Side-chain preferences in a nanobody interface with a metallo-beta-lactamase domain-containing protein

The surface covered by the nanobody is a patchwork of loop, strand and helix on a metallo-beta-lactamase domain-containing protein from Alphaproteobacteria. It mixes nonpolar side chains and prolines with several basic residues and a glutamate. The structures and outcomes described here express how a structure prediction model sees this interface, and none comes from an experiment.

The target sequence, which may be one domain of the protein, is: MHTTNYFDTLILPSPDCPVEVAGAPKKPGTVAAMQYERLLADPYRFTSDDLQFEIFADRKEMEAEDRGPARMEYFSKGQPCLRSSPLVKTLGWALHHDGEGRVALVDPVSPAFAELMARDDITKRPGLRSKRA

The starting nanobody, of 122 residues, is: QVQLQESGGGLVQPGGSLTLSCAASGYTFSEWAMGWFRQAPGKENEGVAAISDDGGSTTYADSVKGRFTISRDNAKDTVYLRMNSLKPEDTAIYYCASGWRVTLERKYYVYWGQGTQVTVSS

Modelled complex:
Amino acid sequence: MHTTNYFDTLILPSPDCPVEVAGAPKKPGTVAAMQYERLLADPYRFTSDDLQFEIFADRKEMEAEDRGPARMEYFSKGQPCLRSSPLVKTLGWALHHDGEGRVALVDPVSPAFAELMARDDITKRPGLRSKRA
Amino acid sequence: QVQLQESGGGLVQPGGSLTLSCAASGYTFSEWAMGWFRQAPGKENEGVAAISDDGGSTTYADSVKGRFTISRDNAKDTVYLRMNSLKPEDTAIYYCASGWRVTLERKYYVYWGQGTQVTVSS
Repeated sequence: MHTTNYFDTLILPSPDCPVEVAGAPKKPGTVAAMQYERLLADPYRFTSDDLQFEIFADRKEMEAEDRGPARMEYFSKGQPCLRSSPLVKTLGWALHHDGEGRVALVDPVSPAFAELMARDDITKRPGLRSKRA
Repeated sequence: QVQLQESGGGLVQPGGSLTLSCAASGYTFSEWAMGWFRQAPGKENEGVAAISDDGGSTTYADSVKGRFTISRDNAKDTVYLRMNSLKPEDTAIYYCASGWRVTLERKYYVYWGQGTQVTVSS
């Protein structure tokens, strides 16, 4: 079984992210918009796996009794981690995964970001590039 | 543990050349933008050159454009600064750093080397 979770890790904006100021997704109903809305409403409630599977299941309008088997199938294959999310690739956000793998949006201009950057016990990794040169 | 280690500094005559190297270990070097920064006596730390994670984009301080070239070899986890036409005002401690943007602004850089001295004097 595969996982998209990180632990004690700060995902930084991607090297080719076009903006310096973090912003909300413009199109509602996209995967990125759903990620944004859920992370904004409930910091550190969801792991990456939880967030990504529940968005997938909600977009398919999946019934609760079907979600257990569907989650097993979903993670039977490798899934993109949040380093590939438009939140870090184009929208300028950082994503902190805590010691239990739970995720929060972090604005790079915020005091919270500065505090996380100063911690030596947090691994830093850039988001994935949007395009190849 | 992430380590960045500069080498190649030294004493050189005005008009001379040096190439600095920075060897990286303890992380995935190819994911990171790299920069060279310098600090001269009595001056603020300043960005000199930066290069993208894949090597496709570079930027330079105006004071070194046309004289300095940044490059990287992701197979060797190493970034370089080739410095030509050196001037006394290039005298400084040079630091390499890893960051998440291709920029000369220090705030985008996370991991730093210990520095190597470059002295340009007759």

Residues are numbered sequentially along each chain, not by an antibody scheme. The binder's Glu31 and Trp32 belong to CDR1, Asp53 and Asp54 to CDR2, and positions 100 to 111 to CDR3. Each mutant is built on and compared with the baseline, the best design so far, which is initially the starting nanobody.

With W32V, predicted affinity falls sharply. The binder's Trp32 lies against target Leu12, Lys124 and Pro126, whereas the valine mutant has no reliable docked arrangement. A small branched side chain probably cannot span the nonpolar surface that the broad indole ring covers.

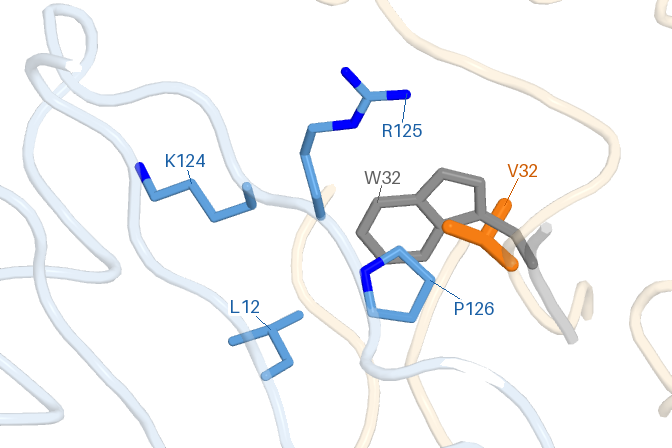
W32V is shown with target Leu12, Lys124, Arg125 and Pro126, the old side chain in gray, the new one in orange and target residues in blue. The close-ups each come from a single predicted structure, whose polar contacts are dashed; the description keeps to bonds found in a majority of the models.

The predicted effect of V102A is positive, and this mutant becomes the baseline. Neither valine nor alanine at this CDR3 position touches the target consistently, so the contacts do not explain the gain. An indirect effect on the shape of the loop is possible.

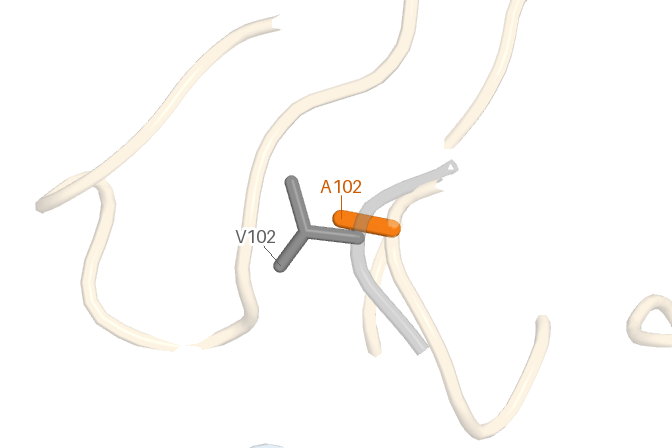
V102A is shown alone, with no target residue close enough to draw.

R101G + Y111A is expected to be a much weaker binder. In the baseline, the nanobody's Arg101 hydrogen-bonds to the backbone of target Cys17 and Val19 and rests against Glu20, while its Tyr111 only grazes target Lys124. The mutant cannot be placed with confidence. Losing the hydrogen bonds is a plausible cause, but the two mutations cannot be separated here.

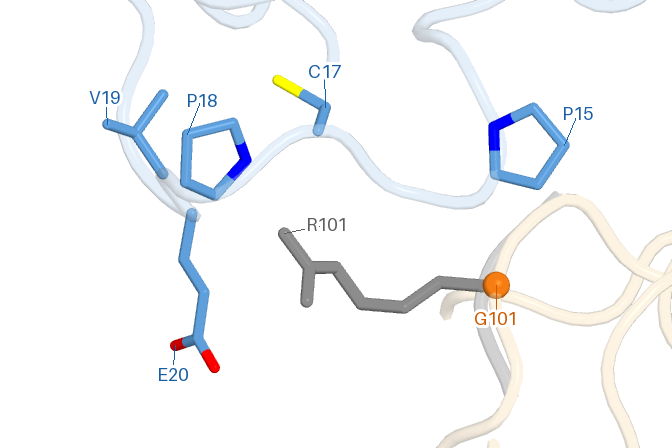
R101G is shown beside the target loop containing Cys17, Val19 and Glu20.

Computed binding goes down with R101H. Histidine merely brushes target Pro15, the backbone hydrogen bonds to Cys17 and Val19 disappear, and the binder's Tyr108 also loses a hydrogen bond to target Glu20. Arginine's long reach and multiple donor groups appear to suit this loop in a way the shorter imidazole cannot match.

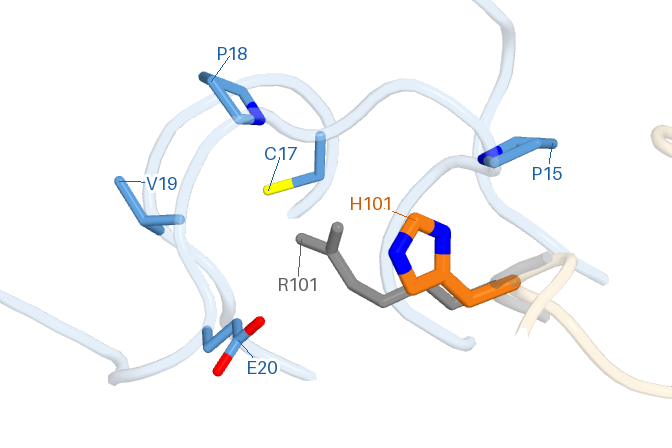
R101H is shown with target Pro15, Cys17, Val19 and Glu20.

W32P + Y111P is expected to hurt severely. It removes both the indole that covers target Leu12, Lys124 and Pro126 and the tyrosine at the edge of Lys124, and no trustworthy complex emerges. Proline also restricts the backbone and lacks an amide hydrogen, so either mutation could disturb its loop.

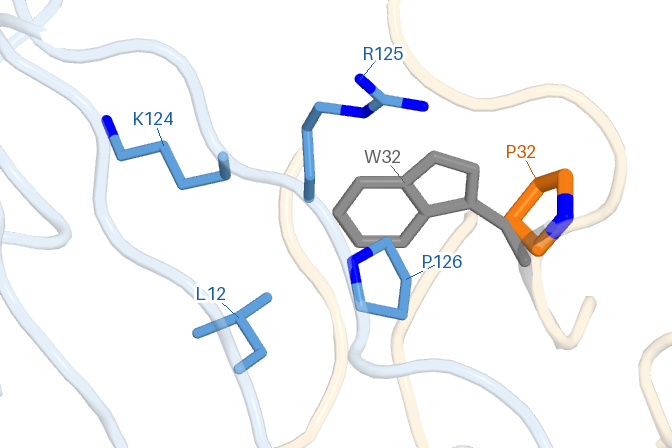
W32P, from the mutant laid onto the earlier design's pose, is shown with target Leu12, Lys124 and Pro126.

For V110K, the predicted effect is strongly negative. The binder's Val110 sits against Met117 on a target helix, and with lysine in its place the binding geometry becomes uncertain. A long, positively charged side chain is probably ill suited to a site beside both a methionine and the like charge of target Lys124.

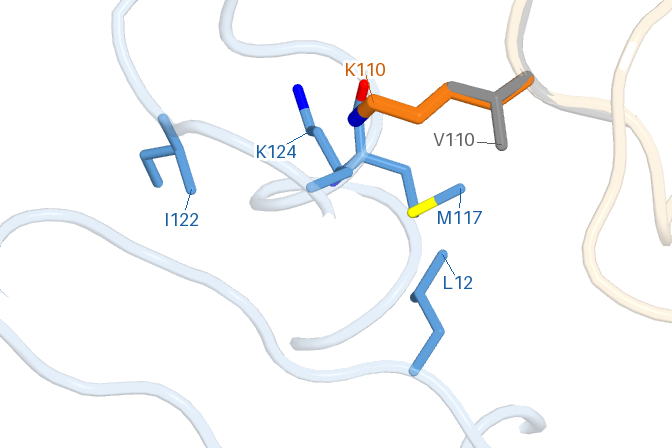
V110K, laid onto the earlier design's pose, is shown with target Leu12, Met117, Ile122 and Lys124.

Predicted affinity drops steeply with W32P alone. The tryptophan's packing on target Leu12, Lys124 and Pro126 again gives way to an unresolved binding mode, so this mutation would suffice to account for the earlier double-proline result. Valine and proline are both nonpolar, which suggests that the position needs the size and flat face of the ring as well as hydrophobicity.

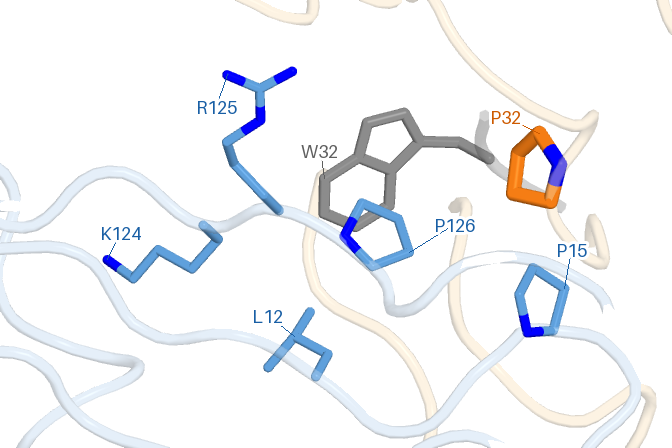
W32P is shown with target Leu12, Pro15, Lys124, Arg125 and Pro126.

D53E + Y108G sends computed binding far down. The binder's Asp53 normally touches target Pro15 and Arg129, forming a salt bridge with the latter, and its Tyr108 hydrogen-bonds to target Glu20. No dependable pose remains. Glutamate keeps the charge but may misplace it, while glycine removes a hydrogen-bonding ring and may loosen CDR3; the share of each is unknown.

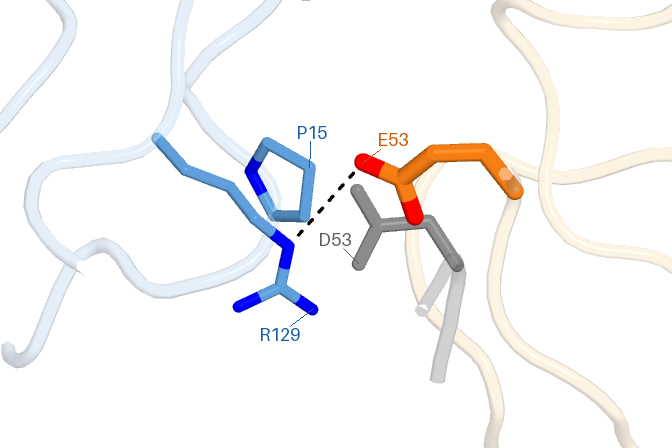
D53E is shown with target Pro15 and Arg129.

W100Y is expected to help, and it joins V102A in the baseline. Tyrosine contacts the same target residues as tryptophan: Leu12, Pro13, Phe113 and Met117. An aromatic ring suits this hydrophobic cluster, and the smaller one may fit more comfortably, although the unchanged contacts do not establish why it is preferred.

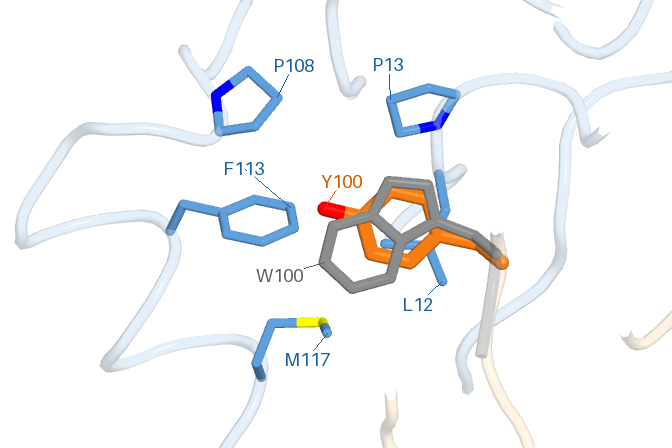
W100Y is shown among target Leu12, Pro13, Phe113 and Met117.

The E31L mutant is expected to be a weaker binder. The nanobody's Glu31 forms salt bridges with target Arg83 and Arg125 and also leans on Pro126. Leucine retains only the proline contact, so the decline most likely reflects the loss of a negative charge between two arginines.

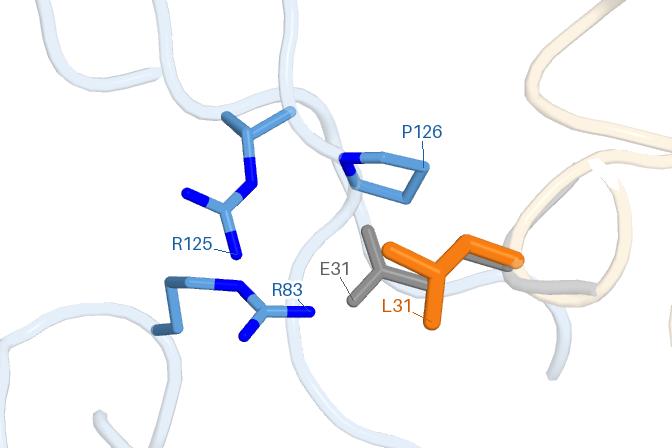
E31L is shown with target Arg83, Arg125 and Pro126.

With Y111M, the predicted effect is negative. The binder's Tyr111 makes only a glancing contact with target Lys124, and methionine makes no persistent contact at all. So light a touch hardly explains the result, but the rigid ring may contribute something, perhaps support for CDR3, that a flexible chain does not.

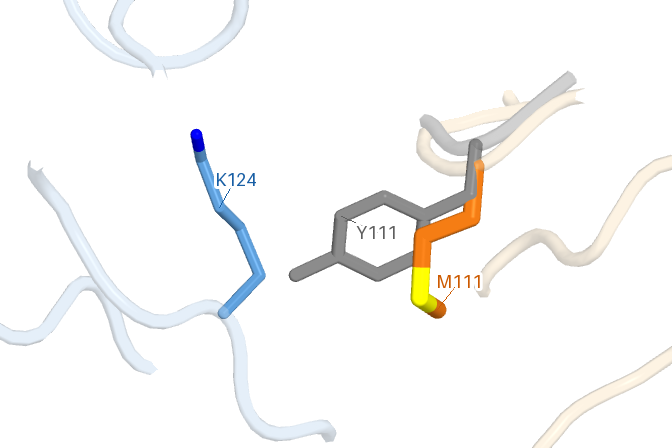
Y111M is shown with target Lys124.

Predicted affinity rises with D54I + V110A, and both mutations are carried forward. The binder's Asp54 had a salt bridge with target Arg129 and a contact with Ala133; Ile54 simply packs against Arg129. Ala110 touches target Met117 and Lys124, as valine did in the preceding baseline, while the binder's Tyr108 loses its hydrogen bond to target Glu20. Isoleucine may gain nonpolar contact and alanine may ease crowding, but neither can be credited individually. The gain does show that these two polar interactions are dispensable in this combination.

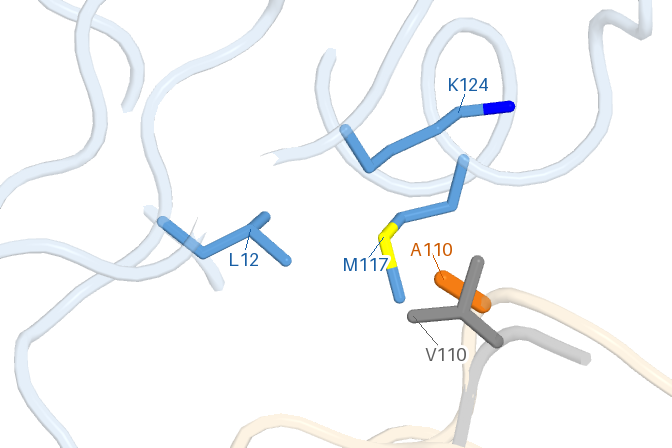
V110A is shown with target Leu12, Met117 and Lys124.

D53G + A110P is expected to hurt. Glycine gives up the contact with target Pro15 and the remaining salt bridge to Arg129, while proline preserves the packing on Met117 and Lys124. In CDR1, Glu31 also loses touch with target Pro126, and Trp32 with target Arg125. The missing salt bridge is an attractive explanation, though backbone strain from proline could also contribute.

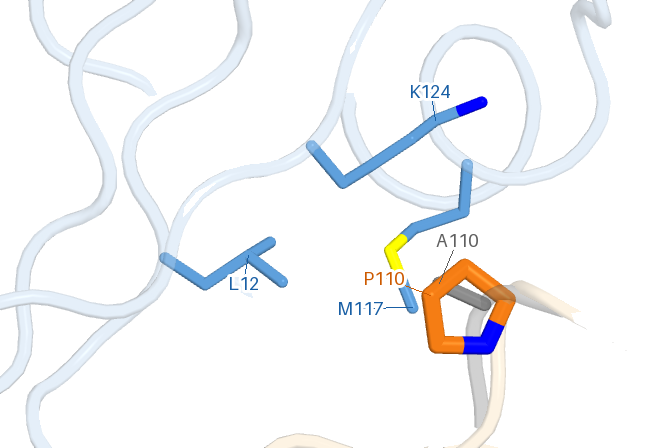
A110P is shown with target Leu12, Met117 and Lys124.

Y108W lowers computed binding. The binder's Tyr108 now only skims target Glu20 and Met117; tryptophan settles against Glu20, but the binder's Trp32 loses its contact with target Arg125. The bulkier ring may shift the nanobody, gaining local contact at a cost elsewhere.

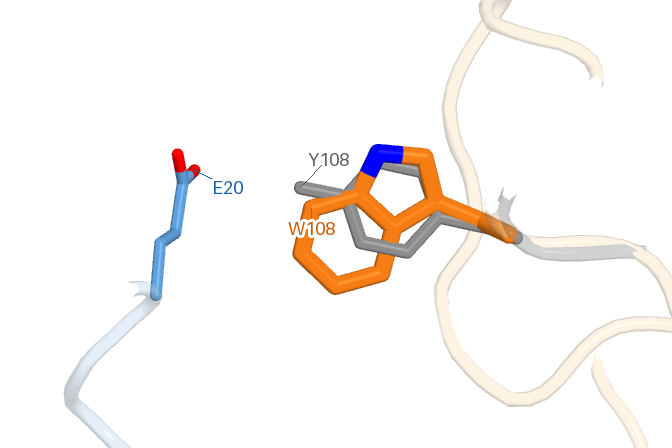
Y108W is shown with target Glu20.

R101K + Y111K is expected to be a far weaker binder. Lys101 forms a salt bridge with target Glu20 in place of arginine's hydrogen bonds to the Cys17 and Val19 backbone. In the present baseline, the binder's Tyr111 both packs on target Lys124 and hydrogen-bonds to its backbone, and Lys111 does neither. Either loss could be responsible, and the new salt bridge does not make up for them.

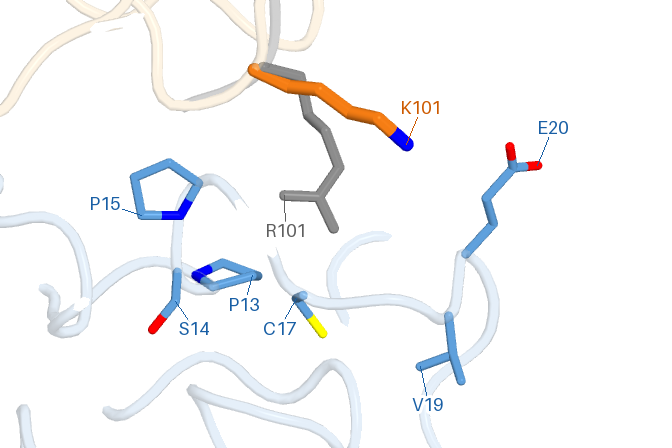
R101K is shown beside the target loop containing Pro15, Cys17, Val19 and Glu20.

For Y111P, predicted affinity falls by a wide margin. The hydrogen bond and packing with target Lys124 vanish, and the neighboring Ala110 of the binder loses both Met117 and Lys124. Elsewhere in CDR3, Arg101 gains a salt bridge and Tyr108 a hydrogen bond with target Glu20, but the binder's Glu105 comes unfavorably close to that same acid. Proline thus seems to rearrange the loop as well as removing the ring.

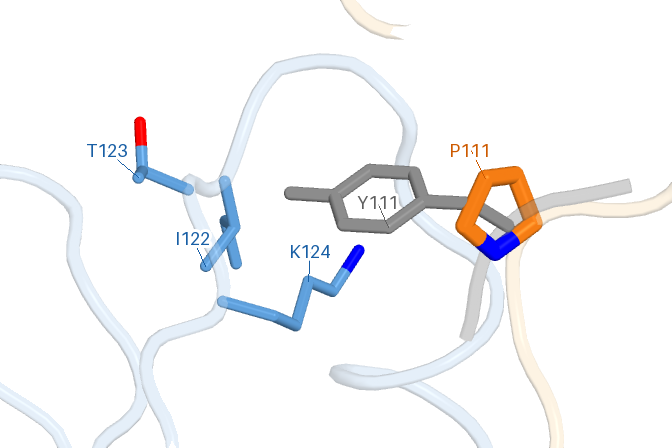
Y111P is shown with target Ile122, Thr123 and Lys124.

The best design overall is V102A + W100Y + D54I + V110A. Its modelled interface is confident, and its computed binding is far better than that of the starting nanobody.

Its sequence is: QVQLQESGGGLVQPGGSLTLSCAASGYTFSEWAMGWFRQAPGKENEGVAAISDIGGSTTYADSVKGRFTISRDNAKDTVYLRMNSLKPEDTAIYYCASGYRATLERKYYAYWGQGTQVTVSS

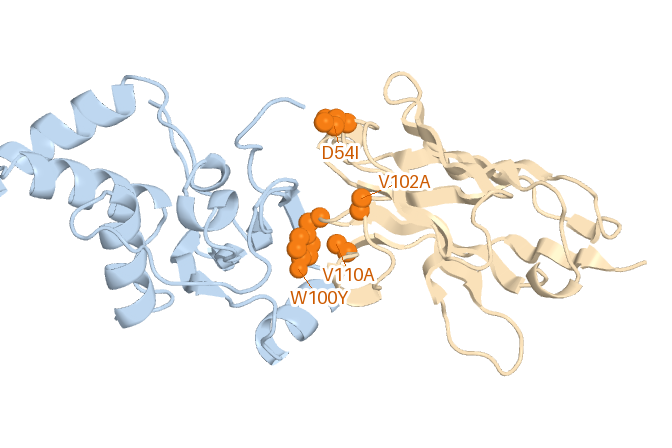
The whole final complex is shown with the target in pale blue, the binder in pale orange and the side chains that differ from the start as orange spheres.

For this target, the predictions favor aromatic packing flanked by well-placed polar groups. The binder does best with tryptophan at position 32, over target Leu12 and Lys124 to Pro126, and with tyrosine at 100, against Leu12, Pro13, Phe113 and Met117. They also favor tyrosine at 111 beside target Lys124, arginine at 101 to reach the Cys17 and Val19 backbone, and glutamate at 31 to pair with Arg83 and Arg125. Aspartate at 53 appears useful opposite target Arg129, although it was changed only alongside other mutations. Position 110 suits a small nonpolar residue, with alanine there and isoleucine at 54 supported as a pair, and alanine is preferred to valine at 102.

The predictions argue against small residues at binder position 32, leucine in place of the acid at 31, lysine at 110, tryptophan at 108, and replacing Arg101 or Tyr111. Every mutant that introduces proline is predicted to bind less well, and new contacts with target Glu20 are not in themselves a sign of improvement.